# Notebook: an antibody Fv against a bacterial single-stranded DNA-binding protein

The target is a single-stranded DNA-binding protein from Bacilli, one of a family that coats exposed DNA strands. The sequence may be one domain of it.

Target sequence: MINRFIGVGRLTKDPEFRTTPNGVSVTTFTIAVNRTFTNAQGEREADFINCVTFRKQADNVNKFLTKGSLAGVEGRVQTRSYENNEGRRIFVTEVVCDSVQFLDTKNNNGNNNRQQTEQTQQENPFDNGNDFPDLPF

The binder is an antibody Fv, a VH and a VL domain, numbered sequentially along each chain as shown.

Starting design, the first reference: VH: EVQLQESGPSLVKPSQTLSLTCSVTGDSVSSDLWNWIRKFPGNKLEYMGYIDKRGITAYNPSLESRISITRDTSKNQYYLQLNSVTTEDTATYFCARINVEKNDAYWGQGTTLTVSS VL: QAVVTQESALTTSPGETVTLTCRSSTGIDPERDDINWVQEKPDHLFTGLIGGTSNRFPGVPARFSGSLIGDKAALTITGAQTEDEAIYFCALDYEYNMVFGGGTKLTVL

The predicted pose of the binder on its target:
């Protein structure tokens, strides 16, 4: 059956990195995807999408994305559940990413002393640099 | 070449705490993720938990209330502590490093620990 | 909780091809999950054979291969040798835990 998520949004905080018992890299992050309309107060609300990445893509997301980074995400939606300490069933929905595209224009993470590009509001949000588009796939 | 060697007591009494050491050579305990695994009589393996290069741990949920994994980077060792043991904790205990991204796997020789009165 | 199932025993002969299988109650997600194969010989001698579902660890003979076949992970020994008589465990890397199968005792006669 068809199961696909495609979205563009900004990270709400820095990615979280872990490894599995086999040494597989896992990075999780949340993107805020703005709605196409405004509410009664004229504010544009967002949908918050939990994303998970594995292996090389996880390394790259962890290395290059930070809070506020603009990312394009494509993957499949997966749900799971668990019982919390109070006996309540908690449902978790996340996107298992096939592809994560880094859409900021040379605005690199904060652990690099290189100058950030300041033109994040360019009409084309992609920088034509090759450092990022080749990564996670 | 990475080598792992388990050490510790061979006998522990019920309700006591089991403490084991894994000594690592050929790599730094702070540069990778390190596992504890045990094999029960009757051919059953159980994953116990790991400590990663940042010192973050994750444990098998069935053991989470009793287990602690720690390390000492100056001695290049990591440790297993299991509280409130019973005879059902009698097993051979292994330390292991498995890293599919580095394409390597190393197992210790195992140390057998009996829980008996 | 994942439950990992393997054949309890298999018998083969030198020179034959034998395939051991590994199934998870949760299914095996090739993007999220990772399968390891380990060999145990007498006196608790554990040797990692396959990681990443299909990648042979260094020093492992080429006759060992890992794959996915349908909904199962598989360890194939092409041209079994008498020294391949051992217990083979698969391990599923699942949600920051590892779940072992019950092991397959391979007899080579």
């Amino acid at each position: 059956m068809i199961n696909r998520f495609i979205g563009v949004g900004r990270l709400t905080k820095d990615p979280e990195f872990r490894t599995t018992p086999n040494g597989v890299s896992v990075t999780t992050f949340t993107i805020a995807v703005n709605r196409t309309f405004t509410n009664a107060q004229g504010e544009r609300e967002a949908d918050f999408i939990n994303c998970v990445t594995f292996r090389k893509q996880a390394d790259n997301v962890n290395k290059f994305l930070t809070k506020g980074s603009l990312a394009g995400v494509e993957g499949r939606v997966q749900t799971r559940s668990y019982e919390n300490n109070e006996g309540r069933r908690i449902f978790v929905t996340e996107v298992v990413c096939d592809s994560v595209q880094f859409l900021d224009t040379k605005n690199n993470n904060g652990n690099n002393n290189r100058q950030q590009t300041e033109q994040t509001q360019q009409e084309n949000p992609f920088d034509n640099g090759n450092d990022f588009p080749d990564l996670p796939f | 070449e990475v080598q792992l060697q388990e050490s510790g007591p061979s006998l522990v009494k019920p309700s006591q705490t089991l403490s084991l050491t894994c000594s690592v050579t050929g790599d730094s305990v702070s540069s990778d993720l390190w596992n504890w695994i045990r094999k029960f009589p009757g051919n059953k393996l159980e994953y116990m938990g790991y400590i990663d290069k940042r010192g973050i741990t994750a444990y098998n949920p069935s053991l989470e209330s009793r287990i602690s994994i720690t390390r000492d980077t100056s001695k290049n060792q990591y440790y297993l502590q299991l509280n409130s043991v019973t005879t059902e904790d009698t097993a051979t205990y292994f330390c292991a490093r498995i890293n599919v991204e580095k394409n390597d796997a190393y197992w210790g020789q195992g140390t057998t620990l009996t829980v008996s009165s | 909780q994942a439950v990992v199932t393997q054949e309890s025993a298999l018998t083969t002969s030198p020179g034959e091809t034998v395939t051991l299988t590994c199934r998870s109650s949760t299914g095996i997600d090739p993007e999220r999950d990772d399968i390891n194969w380990v060999q145990e010989k007498p006196d608790h001698l554990f040797t990692g054979l396959i990681g990443g579902t299909s990648n042979r660890f260094p020093g492992v003979p080429a006759r060992f291969s890992g794959s996915l076949i349908g909904d199962k992970a598989a360890l194939t020994i092409t041209g079994a040798q008498t020294e391949d008589e051992a217990i083979y465990f698969c391990a599923l890397d699942y949600e920051y835990n590892m779940v072992f199968g019950g092991g397959t005792k391979l007899t080579v006669l």

## The binding site

The site is mostly strand surface. On the target, F17 to T20 and G23 to V26 flank a loop formed by P21 and N22. Nearby lie F54, R55 and D59, and beyond them a charged patch containing R76, Q78, R80, E94 and V96.

In the starting model, VH covers the loop: L33 and Y47 touch P21, N35 hydrogen-bonds to the P21 backbone, and V100 pairs backbone to backbone with N22. VL reaches the charged patch, where D29 and E31 form salt bridges with R76, and R32 forms one with E94. Both the complexes and the verdicts on binding here are computed from predicted structures; nothing has been measured.

## CDR-H3 and CDR-L3 around the P21–N22 loop

The first variant is VH I98V + VH E101R in CDR-H3, with VL M98K in CDR-L3. Its predicted affinity, set against the reference, comes out far behind, and the reference stays. Before the change, I98 rests against N22, E101 hydrogen-bonds to the S25 backbone while sitting near the like-charged D59, and M98 covers P21. The model gives no reliable placement for the three replacements, so their contacts cannot explain the drop or divide the blame.

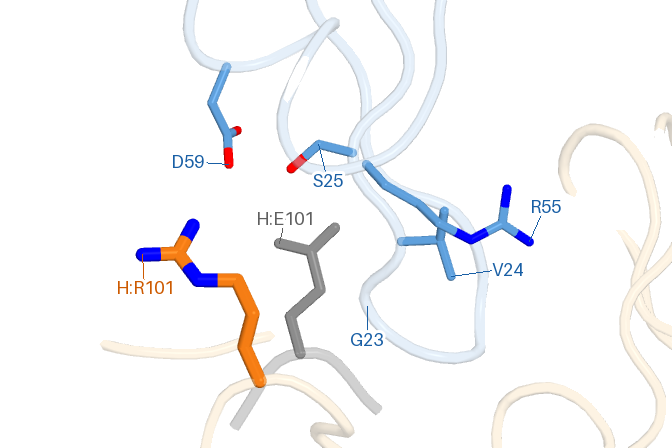
Close-up of VH E101R laid onto the earlier pose, with the old side chain gray, the new one orange, and target residues G23, V24, S25, R55 and D59 blue. In every panel, a dashed line is a polar contact in that particular model; the discussion ignores those that don't recur across predictions.

The next variant, VH E101N + VL N97R, again pairs CDR-H3 with CDR-L3. Predicted classification: affinity-reducing; the reference stays. N101 loses the negative charge near D59 and trades the S25 backbone bond for bonds to the G23 backbone and the S25 side chain. R97, like N97, only grazes P21. Elsewhere, VH N35 loses its bond to the P21 backbone and VL E31 its salt bridge with R76. Those losses may outweigh the new bonds, though the two substitutions cannot be separated.

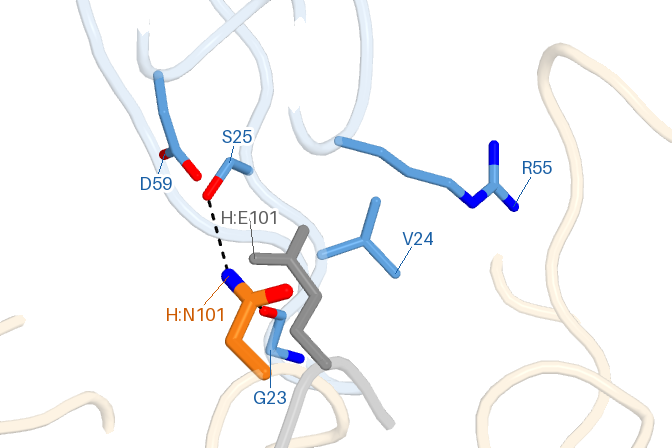
Close-up of VH E101N, with target residues G23, V24, S25, R55 and D59.

## CDR-L1 beside R55 and R76

VL P30W + VL N97F places an aromatic ring in CDR-L1 and another in CDR-L3. Put simply, the pair is predicted to make this binder stick to the target less tightly, and the reference is unchanged. P30 lies at the margin near R55; W30 finds no lasting contact there. F97 touches P21 as lightly as N97 did. VL D29 gains a bond to Q78, but VH Y50 loses its bond to R18, and VL Y96 no longer covers T20 or V26. Bulk at these edges appears to bring no contact of its own.

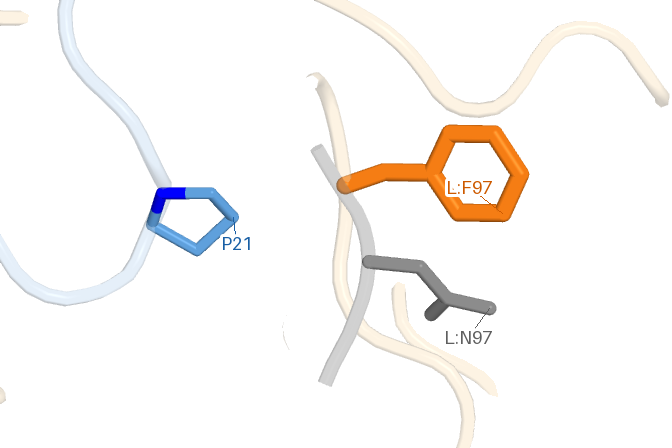
Close-up of VL N97F, with target residue P21.

VL D29K reverses a charge in CDR-L1. The computed affinity of this variant falls behind the reference, which stays. D29 forms a salt bridge with R76; K29 cannot, and lies against Q78 instead. VL R32 also loses its contact with Q78, while VL E95 gains one with R80. The likely reason is simple charge: a lysine suits a spot beside an arginine poorly.

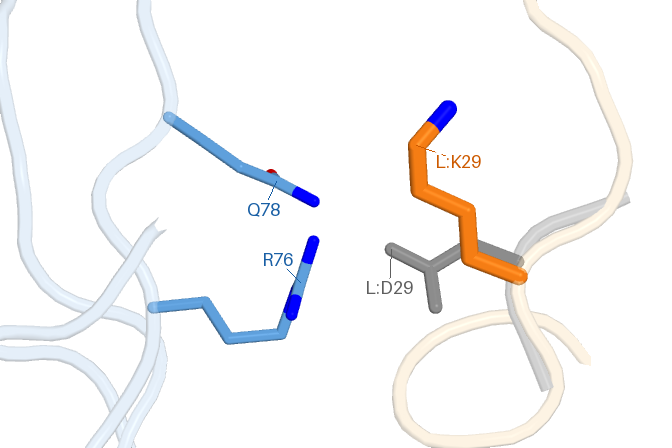
Close-up of VL D29K, with target residues R76 and Q78.

VL P30I returns to the margin of CDR-L1, this time alone. Predicted classification: affinity-enhancing; I30 is carried forward in a new reference. The direct contacts hardly explain it, since proline and isoleucine both just reach R55. The differences lie elsewhere: VH E101 and VL D34 now touch V24, while VL D93 loses its hydrogen bond to N22.

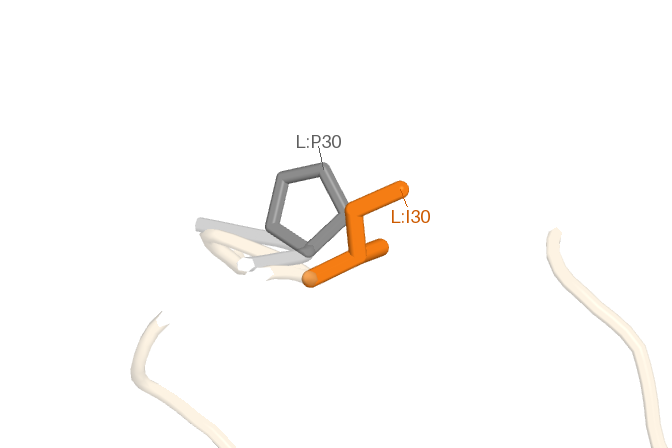
Close-up of VL P30I, where no target residue is close enough to be drawn.

## CDR-H1 and CDR-H3 across T19 to S25

VH L33Y swaps a greasy side chain in CDR-H1 for a larger aromatic one with a hydroxyl. Put simply, it is expected to make this binder hold the target less tightly, so L33 remains in the reference. L33 covers T19 and P21; Y33 keeps T19 but exchanges P21 for G23. VH Y50 gains contact with T19 and T20 yet loses its bond to R18, and both contacts with V24 disappear, although VL D93 regains its bond to N22. The larger ring probably fits less well against the loop.

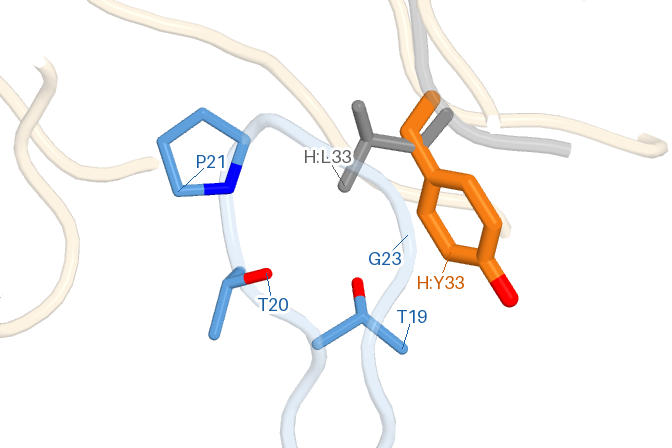
Close-up of VH L33Y, with target residues T19, T20, P21 and G23.

VH E101D keeps the negative charge in CDR-H3 but shortens the side chain by one carbon. Its modelled affinity comes out behind that of the reference, which stays. E101 hydrogen-bonds to both the backbone and side chain of S25 and lies against V24. D101 loses all of this and just reaches G23. VL D34 also leaves V24, while VL D93 regains its bond to N22. Because the charge is unchanged, reach is the probable difference.

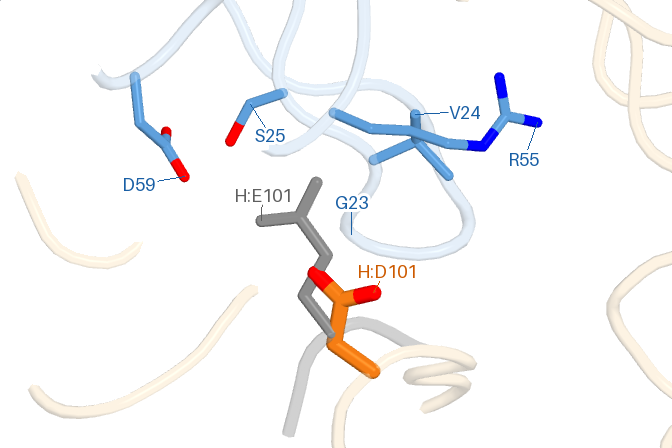
Close-up of VH E101D, with target residues G23, V24, S25, R55 and D59.

## CDR-H2 at T19 and CDR-L1 at F54

VH K53Q + VL E31V removes a charge from each chain, in CDR-H2 and CDR-L1. Predicted classification: affinity-enhancing; both substitutions enter the reference. K53 has no lasting contact, whereas Q53 hydrogen-bonds to T19. E31 gives up its salt bridge with R76 and its uneasy position near the like-charged D98; V31 instead covers F54 and V96, and its backbone still bonds to R55. A nonpolar side chain plausibly suits F54 and V96, but the gain belongs to the pair.

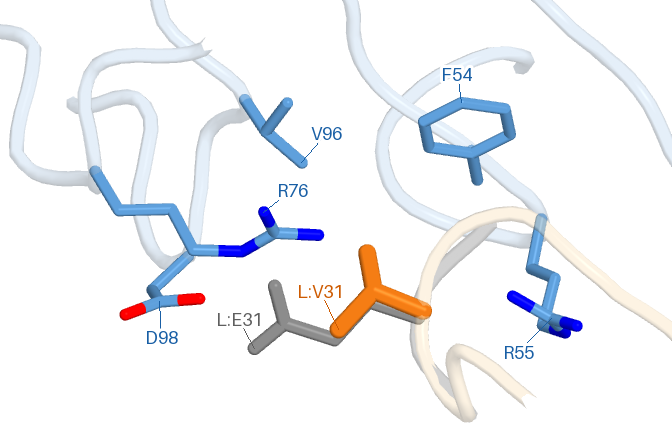
Close-up of VL E31V, with target residues F54, R55, R76, V96 and D98.

VH N99T + VL D33E makes two modest changes, in CDR-H3 and CDR-L1. Put simply, the pair is predicted to make this binder stick far less tightly, and the reference stays. T99 still grazes N22 but loses G23. The backbone of D33 hydrogen-bonds to R55, and E33 loses that bond. The backbone of I30 picks up R55 and VL Y96 bonds to R18, but VH L33 leaves T19, VH Y50 leaves R18 and VH E101 leaves V24. The longer acid may disturb the loop, though neither substitution is isolated.

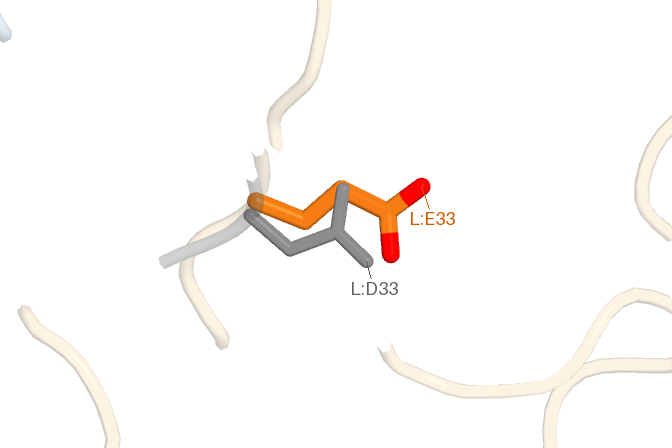
Close-up of VL D33E, where no target residue is close enough to be drawn.

## CDR-L1 and CDR-L3 over N22

VL I30P + VL D34N + VL D93V restores the original proline and removes two negative charges. The predicted affinity of this variant comes out ahead, and all three substitutions are carried forward. D34 bonds to N22, touches V24 and forms a salt bridge with R55; N34 keeps only the N22 bond. D93 bonds to T20 and the N22 backbone; V93 makes no such bonds but covers T20 and N22.

VL R32 gains V96 and VL N36 gains packing against N22, while three VH contacts are lost: L33 with T19, Y50 with R18 and E101 with V24. Better nonpolar cover may compensate for the lost polar contacts, but the three changes cannot be ranked. Nor does proline's return contradict the earlier gain from isoleucine, because the surroundings have changed.

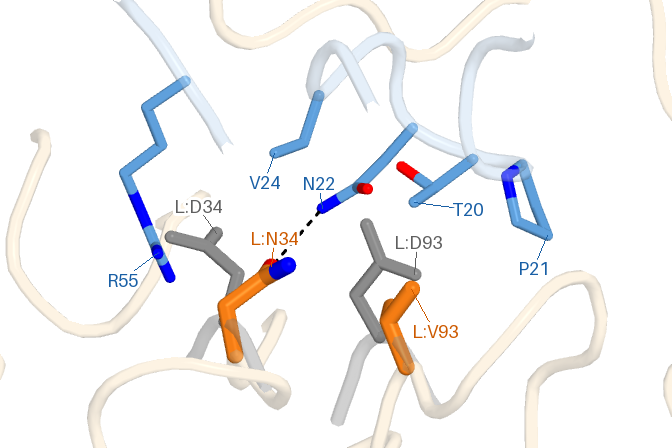
Close-up of VL D93V and VL D34N, with target residues T20, P21, N22, V24 and R55.

## The arginine of CDR-L1 and its neighbors

VL R32H replaces a long, charged side chain at the center of the VL contact. Predicted classification: affinity-reducing; R32 stays in the reference. R32 spans F54, Q78 and V96, hydrogen-bonds to Q78 and forms a salt bridge with E94, despite lying near R80. H32 keeps only a hydrogen bond to E94 and contact with R80. VH E101 gains V24 and R55, and VH R54 gains F17, but VH Y50 loses T19 and T20, and VH I56 loses R18. Histidine is probably too short to replace the arginine's reach.

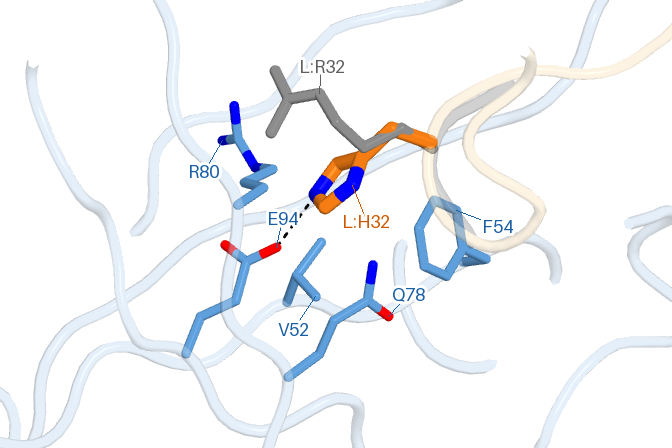
Close-up of VL R32H, with the old binder laid onto the new pose and target residues V52, F54, Q78, R80 and E94.

VH N35H + VH D52W + VL N34R enlarges three side chains, in CDR-H1, CDR-H2 and CDR-L1. Put simply, the set is expected to make this binder stick less tightly, and the reference stays. H35 rests against P21 but loses N35's bond to its backbone. W52 spreads over F17, R18 and T19, where D52 had only slight contact. R34 loses N34's bond to N22. VH E101 gains contacts with N22, G23 and V24, while VH I98 leaves N22, Y50 leaves T20 and I56 leaves R18. The broad new tryptophan contact evidently does not offset the rest, and no single change can be blamed.

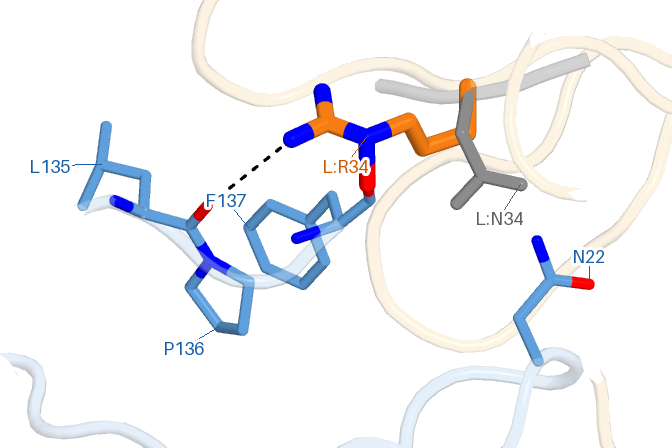
Close-up of VL N34R, with the old binder laid onto the new pose and target residues N22, L135, P136 and F137.

## CDR-H2 and CDR-H3 against the loop

VH Y50F removes one hydroxyl from CDR-H2. The computed affinity of this variant comes out about even with the reference, which keeps Y50. The tyrosine hydrogen-bonds to the T19 backbone and covers T19, T20 and P21. The phenylalanine loses the bond and T19 but still covers T20 and P21. The ring therefore seems to matter more here than the hydroxyl.

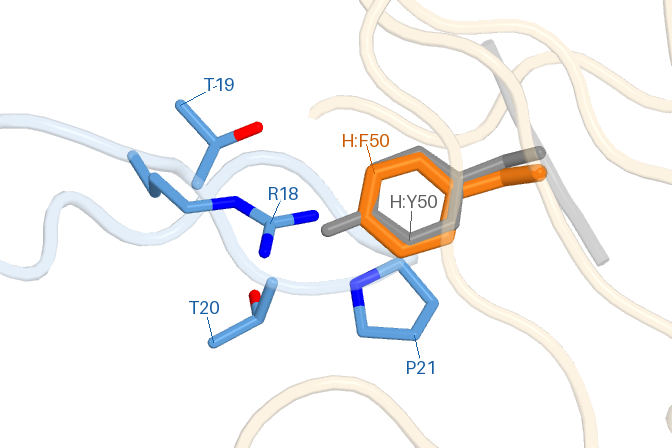
Close-up of VH Y50F, with target residues R18, T19, T20 and P21.

VH V100R puts a long, positive side chain in CDR-H3. Predicted classification: strongly affinity-reducing; V100 stays. The backbone pairing with N22 survives, but V100's side-chain cover of N22 does not. R100 lies against V24, close to the like-charged R55. VH E101 gains a salt bridge with R55, L33 gains T19 and R54 gains F17, while Y50 loses T20 and I56 loses R18. Repulsion from R55 and the lost nonpolar cover are plausible causes.

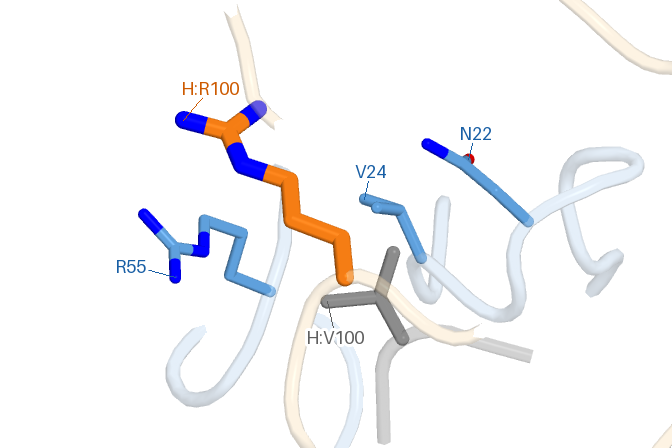
Close-up of VH V100R, with target residues N22, V24 and R55.

## CDR-L3 at the edge and CDR-H2 at R18

VH A58F + VL D29T + VL E95S changes CDR-H2, CDR-L1 and CDR-L3. Put simply, the set is predicted to make this binder stick less tightly, and the reference stays. F58 meets R18 as lightly as A58 did. T29 loses the salt bridge with R76. S95 bonds to the L135 backbone and touches P136 and F137 at the target's C-terminal end, where VL R32 also meets F137. Meanwhile VH Y50 loses T19 and T20, and VL V31 loses its backbone bond to R55. The new tail contacts do not make up the difference, which no single substitution can be shown to cause.

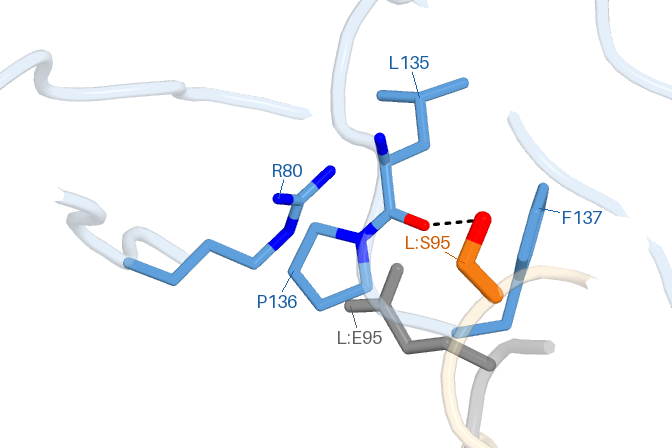
Close-up of VL E95S, with target residues R80, L135, P136 and F137.

VH Y50V + VH I56V + VL E95A trims three side chains in CDR-H2 and CDR-L3. Its predicted affinity comes out behind the reference, which is retained. V50 loses the T19 backbone bond and most of the tyrosine's cover, grazing only P21. V56 has slighter contact with R18 than I56. A95 touches P136, and VL R32 loses V96. Smaller side chains probably leave the strand and loop less well covered, although the three effects remain mixed.

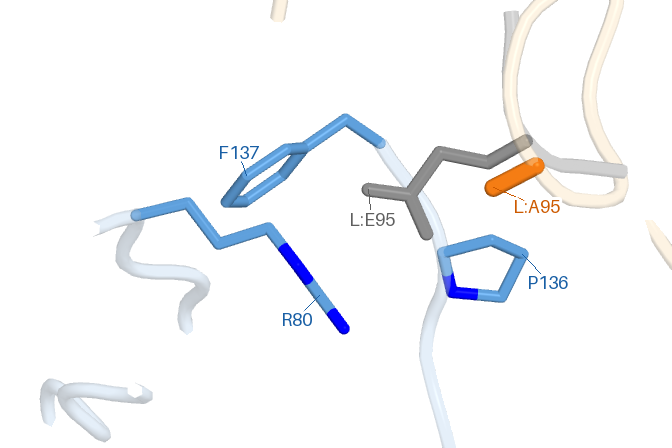
Close-up of VL E95A, with target residues R80, P136 and F137.

VL Y94K changes a CDR-L3 residue that has no lasting contact with the target. Predicted classification: affinity-neutral; the reference keeps Y94. K94 finds no lasting contact either. VL D29 gains a bond to Q78, while VL R32 loses its packing there and VL Y96 loses V26. A position facing away from the target would be expected to tolerate such a change.

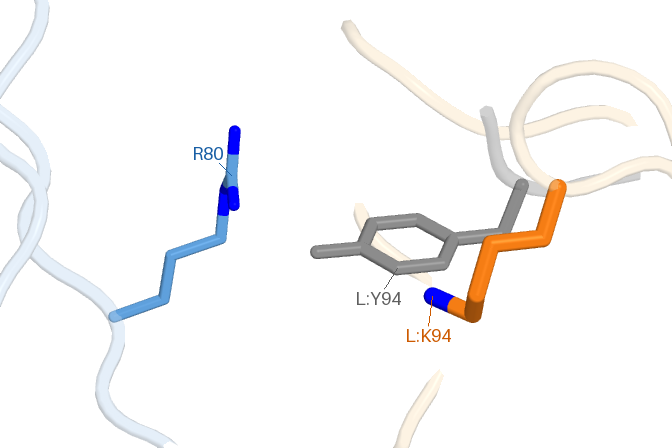
Close-up of VL Y94K, with target residue R80.

## The final complex

The best design is the reference reached with VL I30P + VL D34N + VL D93V. Compared with the starting design, it carries VH K53Q, VL E31V, VL D34N and VL D93V, with P30 back in place. It is predicted to bind far more tightly than the start, and its modelled interface is confident.

Final design: VH: EVQLQESGPSLVKPSQTLSLTCSVTGDSVSSDLWNWIRKFPGNKLEYMGYIDQRGITAYNPSLESRISITRDTSKNQYYLQLNSVTTEDTATYFCARINVEKNDAYWGQGTTLTVSS VL: QAVVTQESALTTSPGETVTLTCRSSTGIDPVRDNINWVQEKPDHLFTGLIGGTSNRFPGVPARFSGSLIGDKAALTITGAQTEDEAIYFCALVYEYNMVFGGGTKLTVL

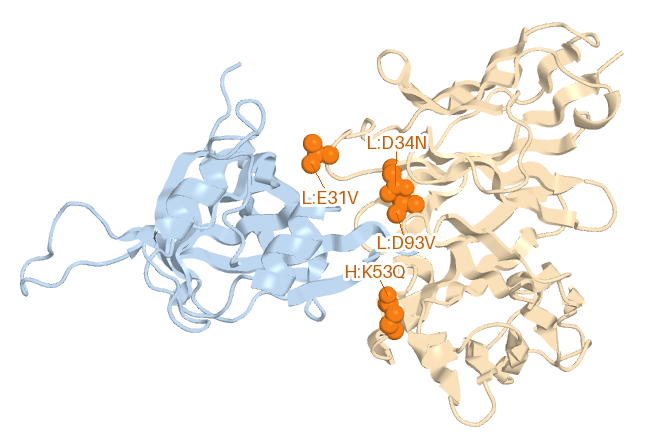
The whole final complex, with the target pale blue, the binder pale orange, and the side chains that differ from the start shown as orange spheres.

## What this target wants from a binder

Around P21 and N22, the predictions favor compact nonpolar side chains and an aromatic ring. At VH 33, leucine is preferred to tyrosine. At VH 100, valine is strongly preferred to arginine. At VH 50, tyrosine and phenylalanine serve about equally, while valine appears only in a losing combination. Valine at VL 93 belongs to a winning set, so its own share is unknown.

Next to S25, VH 101 favors glutamate. Aspartate alone is worse, and asparagine and arginine both appear in losing combinations. Length and charge both seem worth keeping, even with D59 nearby.

On the charged patch, VL R32 is a central anchor, and histidine does not replace it. VL 29 favors an acid facing R76: lysine alone is worse, and threonine loses as part of a set. At VL 31, valine over F54 and V96 is promising, but it was tested only alongside VH K53Q.

What to avoid, on these predictions, is new positive charge beside R55 or R76, and trading central contacts for new ones at the target's C-terminal end. VL 94 looks tolerant. VL 30 gives no simple rule, since isoleucine helped in one setting and proline returned within a better set in another. The separate effects at VL 33, VL 34 and VL 95 remain open.